Scientist: The target is a cyclic nucleotide-binding protein from Alphaproteobacteria, possibly a single domain of it. The site is mostly helical, mixes nonpolar and charged side chains, and runs out to the C-terminus.

The target sequence is MALDDDIRVLSGVSLFEGFTREQLRLLAFGAETISLGAGRKLYSEGAPADCAFIISSGEVALFHQDGERRDLISTHGPGAILGEFALIAETERLTSAVAQTDVRVIRLSRSSFRRILEEFPEIAEHLRRRIAADLEAMLARIHSVAAKLVR

The starting design, a 73-residue minibinder, is MSKEEIDKWFDEYVKASKELEEFLEIIGRLLRKRAKVEEDSEEVLEENEEGKKALDEISEKIEKLLEKFKGGR

Predicted structure:
Amino acid sequence: MALDDDIRVLSGVSLFEGFTREQLRLLAFGAETISLGAGRKLYSEGAPADCAFIISSGEVALFHQDGERRDLISTHGPGAILGEFALIAETERLTSAVAQTDVRVIRLSRSSFRRILEEFPEIAEHLRRRIAADLEAMLARIHSVAAKLVR
Amino acid sequence: MSKEEIDKWFDEYVKASKELEEFLEIIGRLLRKRAKVEEDSEEVLEENEEGKKALDEISEKIEKLLEKFKGGR
């Protein structure tokens, strides 16, 4: 019931494109569901990021904190992933995140994600191929932009 | 390959991706500035050369990282 709902939410995340339902079930089993009331912070700008959050219900606002001021950057609803890169590398939070409504999020830690990559070589190979393709795309974008600057 | 080596590869990939995206935002502003002012100004030409130099440096980092991902498992 709750696990099936989490699998459905995870299946919509682009990072997990190509994952089987069984692989998504493993991710959901190793994940944590968290509920936050409106106004509560999910995380603070500058803190170490060791997990990603996928919103299953509610709205989350991202902002920069400047003293007492909050500069709104964006809001995100169900199906959005926050901090996706934290699953594969050490990063820090570039923004603060606050529950704009009551929210439920799925917390997936880097350690849990890495354990799955270690246990299932086909998932790790899929991720490796996706990263290589992204690096090739980055090179193509660089060449396109550099040509515009030379003119 | 050790967990520490894999973590380093992923960390380098994420840093390269963020560095490129941040720099492409800067380049986008530079191209819009160029369209609004005279293209031959010395300031714009110097900024274009600095931008190209930075992109070449990012490209080298990405090429090295790509070799690691292709030459790994």

Colleague: All the structures and binding effects here are computed, not measured, so they may be mistaken. The starting design has no dependable placement on the target.

Scientist: The first trial is Y13L, in the binder's first helix, where the tyrosine has no contacts we can trust. What is the consequence for binding?

Colleague: Reduced binding is predicted, so the start remains the running best. The variant can't be placed reliably either, leaving no contacts to explain the drop.

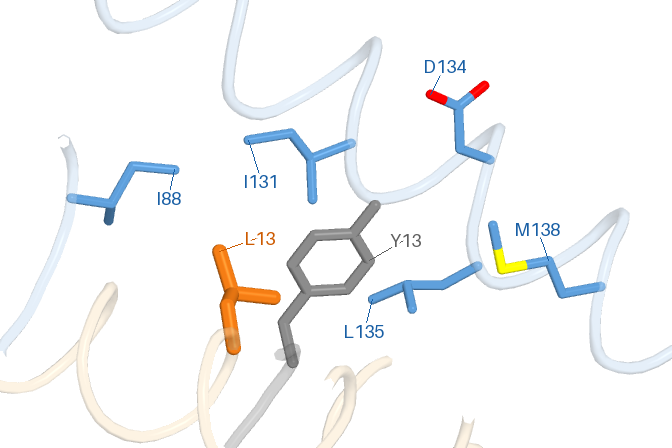
Y13L near target I88, I131, D134, L135 and M138, with the old side chain gray, the new one orange and target residues blue. Each close-up shows one of several predicted models, with close polar atoms joined by dashes; the text counts only contacts that most of the models share.

Scientist: K3F changes another first-helix residue with no known partners. Would the complex be more or less stable?

Colleague: Much more stable, as modelled, and this becomes the running best. The binder now settles into place, with F3 against target R114, L117 and E118. The ring probably covers the leucine and the nonpolar stems of its charged neighbors better than lysine can.

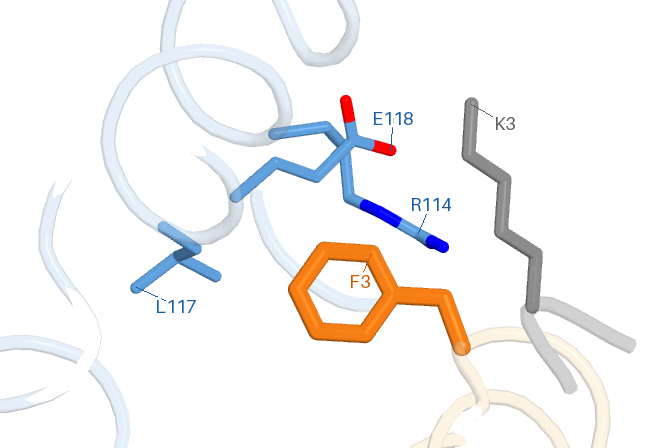
K3F with target R114, L117 and E118.

Scientist: Next are L55R and L65F, in the second helix. L55 rests on target I142, V145 and A146, and L65 on L135. What is the net effect?

Colleague: A large predicted loss, and the binding mode becomes uncertain. A charge on that nonpolar patch could be costly, as could a bulkier ring, but the trial doesn't separate them.

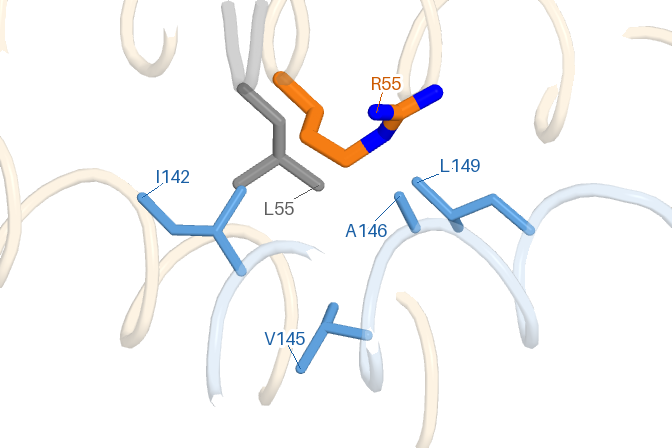
L55R laid onto the earlier design's pose, with target I142, V145, A146 and L149.

Scientist: Now F3D with E63M. F3 has its patch around target L117, and E63, in the second helix, touches target L139. How does binding respond?

Colleague: It is predicted to weaken. M63 still touches L139, while D3 gives up the ring's packing and puts a negative charge near target E118. That makes F3D the likelier cause.

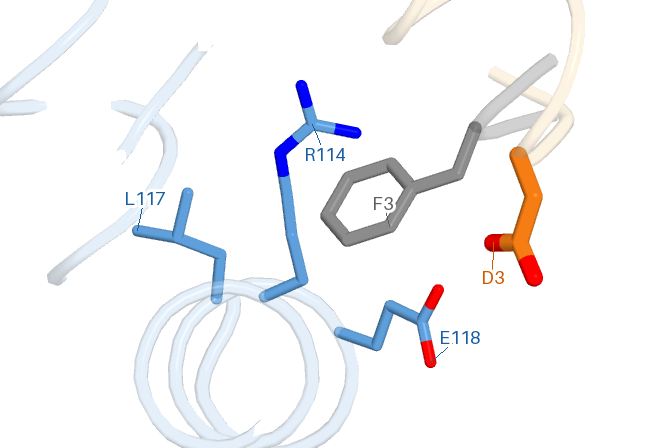
F3D with target R114, L117 and E118.

Scientist: F10A comes with K52Q, one in each helix. F10 meets target I88, L127 and I131, and K52 meets L149 and V150. Is the complex steadier or shakier?

Colleague: Steadier in the prediction, so both swaps join the running best. A10 keeps only I88 and Q52 only L149, but binder S2 gains contact with target A124 and a hydrogen bond to E125. Removing bulk may let the helix settle differently, though neither swap can claim the credit alone.

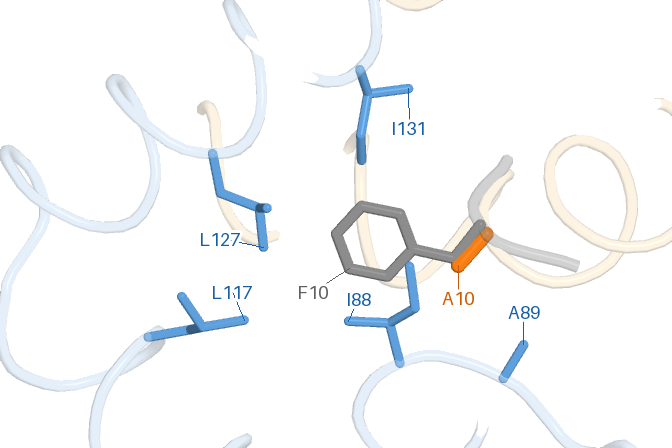
F10A with target I88, A89, L117, L127 and I131.

Scientist: What do I62F and L66K add up to? In the second helix, I62 lies against target L135, M138 and L139, and L66 against A132, L135 and E136.

Colleague: A heavy loss in predicted binding, with no reliable placement. This largely nonpolar stretch may not accept the ring's bulk, the lysine's charge, or either.

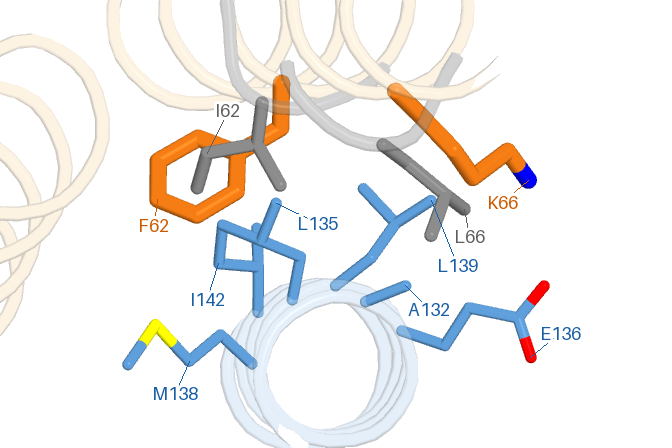
I62F and L66K with target A132, L135, E136, M138, L139 and I142.

Scientist: I58Y replaces a second-helix residue that just grazes target I142. What follows for binding?

Colleague: Sharply reduced binding is expected. Tyrosine also just grazes I142, and distant S2 loses its target contacts. The local contacts don't explain so large a drop.

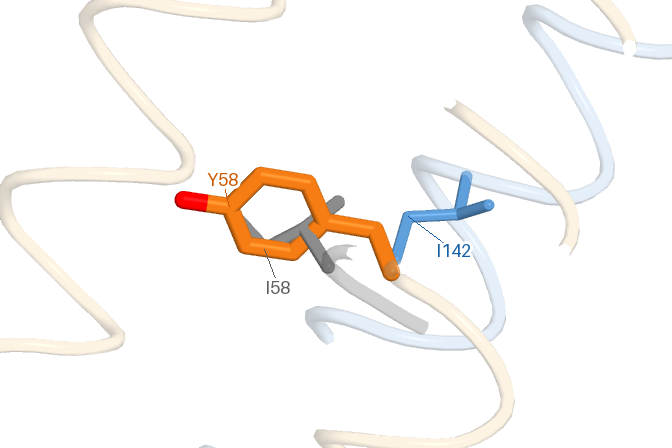
I58Y with target I142.

Scientist: L66I is a swap between isomers, at the residue touching target A132, L135 and E136. Does the complex gain or lose stability?

Colleague: It loses a great deal, according to the prediction. I66 keeps L135 and E136 but misses A132, and S2 again lets go. Leucine's shape seems to matter: isoleucine branches closer to the backbone and also favors a helix less.

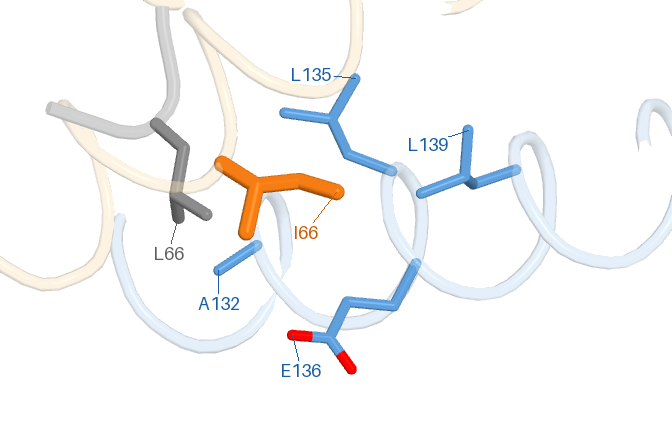
L66I with target A132, L135, E136 and L139.

Scientist: Take K18L with I62D. K18, in the first helix, brushes target T91 and L94, while I62 sits on L135, M138 and L139. What is the overall effect?

Colleague: A large predicted loss, and the pose is no longer trustworthy. Burying aspartate among nonpolar side chains is the likelier problem, although K18L may contribute.

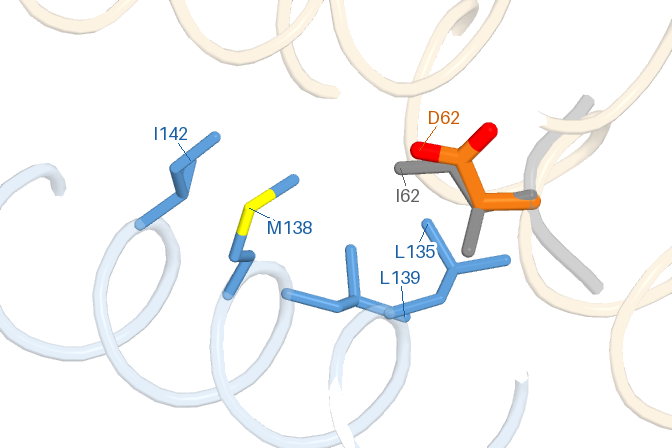
I62D with target L135, M138, L139 and I142.

Scientist: F3H puts a different ring where phenylalanine meets target R114, L117 and E118. What happens to binding?

Colleague: Predicted binding falls steeply, and the binder has no clear position. Histidine is smaller and more polar. Alongside lysine and aspartate, it suggests this spot wants a large nonpolar surface.

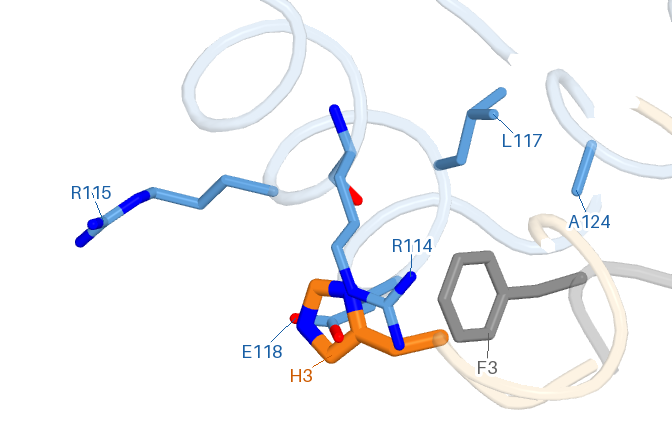
F3H laid onto the earlier design's pose, with target R114, R115, L117, E118 and A124.

Scientist: How stable is the complex with E39Y and E63I? E39, in the binder's connecting loop, has no lasting target partner, and E63 touches target L139.

Colleague: Far less stable, as modelled, and its arrangement is uncertain. Isoleucine might suit the helix poorly, but the contacts don't single out a cause.

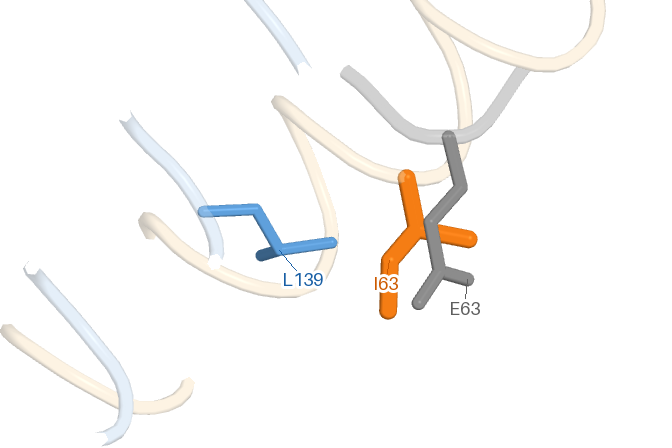
E63I with target L139.

Scientist: S2D is near the binder's N-terminus. The serine touches target A124, E125 and R128, and hydrogen-bonds to E125. Net gain or net loss?

Colleague: A large net loss is predicted. D2 holds no steady contact, perhaps because E125 repels it. Binder M1 picks up R128, but I6 loses target L127 and R128, and V14 loses A89.

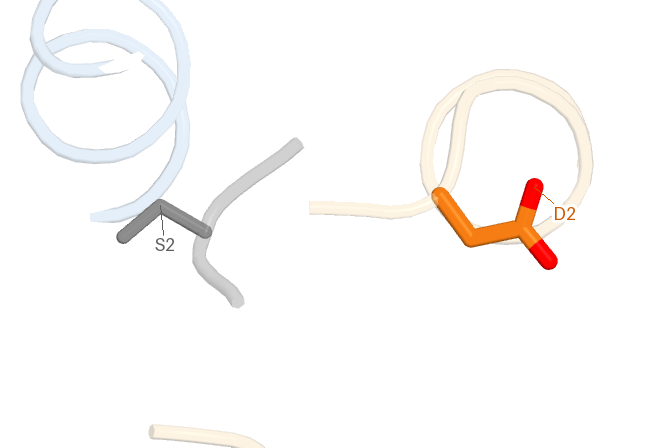
S2D, with the old binder laid onto the new pose and no target residue close enough to draw.

Scientist: L24H changes a first-helix leucine resting on target V145. What is the binding consequence?

Colleague: Greatly reduced binding, by the prediction. The binder shifts, bringing H24 against target M138. Binder M1 reaches A124 and I6 reaches R114 and E118, while S2 detaches. A polar ring probably fits the valine's surface poorly.

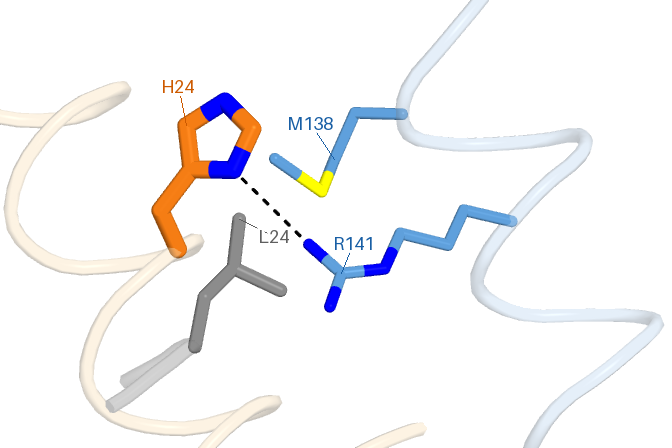
L24H, with the old binder laid onto the new pose, beside target M138 and R141.

Scientist: Then D40E and L65I. D40, in the loop, makes glancing contact with target R151, and L65 leans on L135. Does the complex hold together better or worse?

Colleague: Much worse in the prediction, with no convincing pose. Isoleucine's branching may be awkward here, as it seems to be at 66, but both replacements of L65 come with a second swap, so that is uncertain.

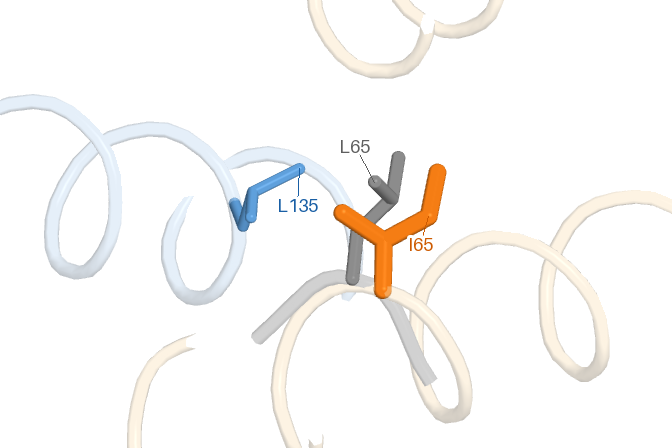
L65I with target L135.

Scientist: L31Y comes with E38Q. L31, late in the first helix, lies against target K148 and L149, and E38, in the loop, has no consistent partner. What is the balance?

Colleague: A large loss of predicted binding, and the placement becomes doubtful. Tyrosine may crowd the space leucine fills, though E38Q can't be ruled out.

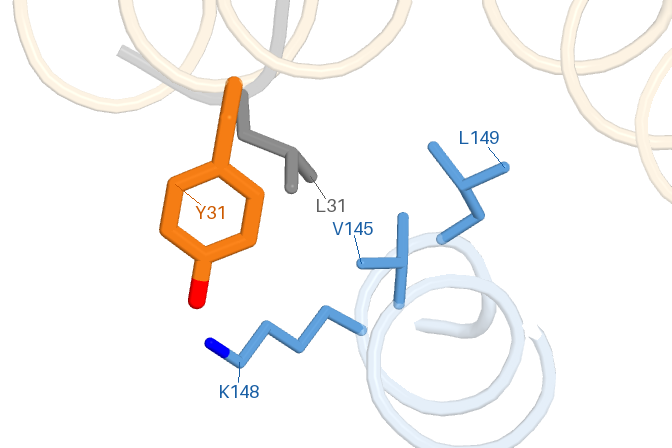
L31Y laid onto the earlier design's pose, with target V145, K148 and L149.

Scientist: D7W and D11Q are in the first helix. D7 forms a salt bridge with target R114, and D11 hydrogen-bonds to the backbone of E90. What do they do to binding?

Colleague: Enhanced binding is predicted, and both enter the running best. W7 spreads over target I88, R110, R114 and L117. Q11 touches I88 and A89 and hydrogen-bonds to the I88 backbone. Binder M1 gains R128 and K18 gains F85, although S2 loses its contacts and E4 comes near the like-charged E118. The broader packing plausibly outweighs the lost salt bridge, but the credit belongs to the pair.

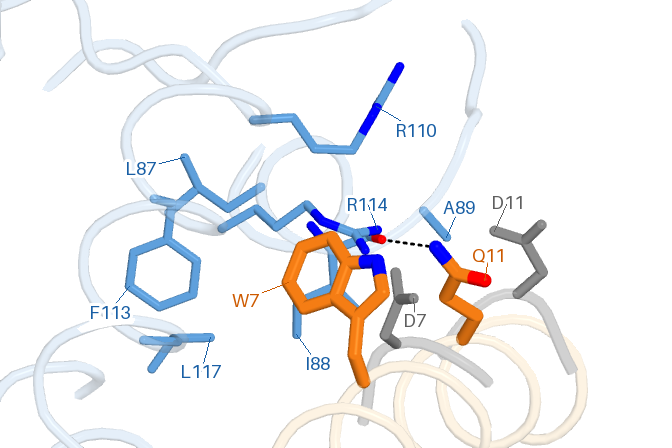
D7W and D11Q with target L87, I88, A89, R110, F113, R114 and L117.

Scientist: Would L20A with L66N make the complex more or less stable? L20, in the first helix, touches target M138 and I142, and L66 touches A132, L135 and E136.

Colleague: Much less stable, as computed. A20 keeps only M138 and N66 only L135. Binder W9 and L24 gain contacts, but Y13, N48 and S59 lose some. Both swaps remove nonpolar surface, which probably loosens the fit.

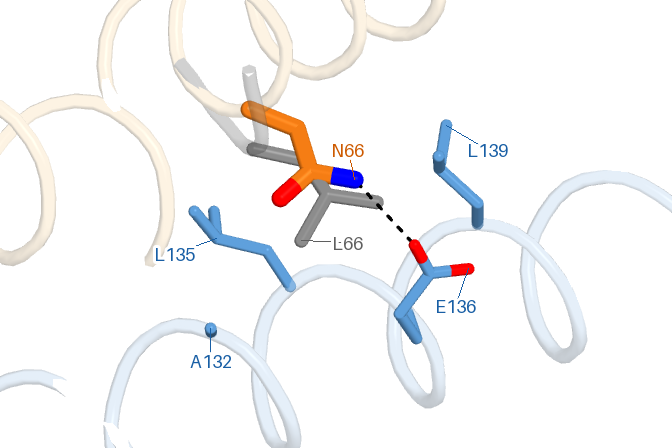
L66N with target A132, L135, E136 and L139.

Scientist: R34E reverses a charge late in the first helix. R34 hydrogen-bonds to the backbone of target L149 and, through backbone, to R151, whose like charge it lies against. What is the net effect?

Colleague: Essentially none is predicted, so R34 stays. E34 forms a salt bridge with R151 but gives up the hydrogen bonds, and those changes may cancel.

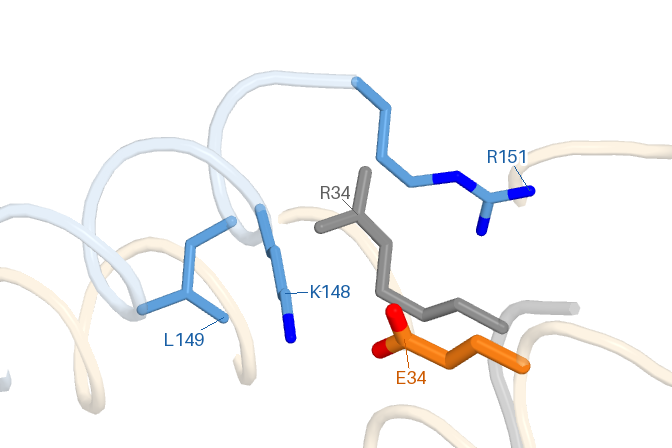
R34E with target K148, L149 and R151.

Scientist: Which design is best overall?

Colleague: The one carrying K3F, D7W, F10A, D11Q and K52Q. It has a confidently modelled interface and is predicted to bind far better than the start.

Its sequence is MSFEEIWKWAQEYVKASKELEEFLEIIGRLLRKRAKVEEDSEEVLEENEEGQKALDEISEKIEKLLEKFKGGR

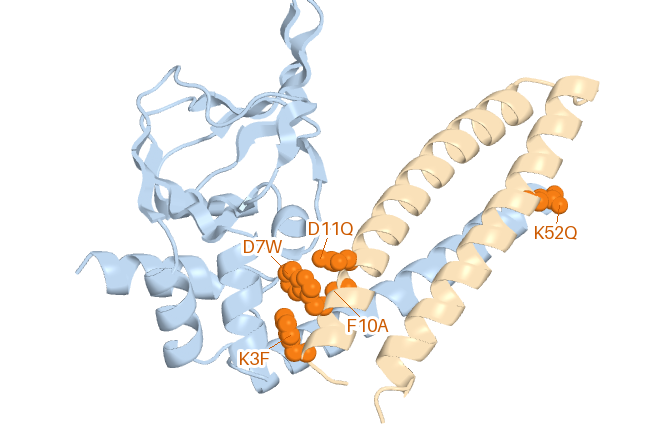
The whole final complex, with the target pale blue, the binder pale orange and side chains that differ from the start as orange spheres.

Scientist: So what does this target want from a binder?

Colleague: The predictions favor large nonpolar rings over target I88, R114 and L117. F3 has the clearest support, while W7 with Q11, and a small A10 with Q52, are supported as pairs. Nearby, the models favor keeping S2 over an acid, and Y13 spans target F85, I131 and M138 while hydrogen-bonding to D134.

Along the target's last helix, from A132 to L149, they favor aliphatic side chains: leucine at binder 20, 24, 31, 55, 65 and 66, and isoleucine at 58 and 62. The evidence is most direct at 24, 58 and 66, where single swaps are costly. Avoid adding charges, polar groups or bulky rings along that strip, and don't assume isoleucine can stand in for leucine. At the edge, position 34 tolerates either charge, and a new salt bridge there brings no predicted gain.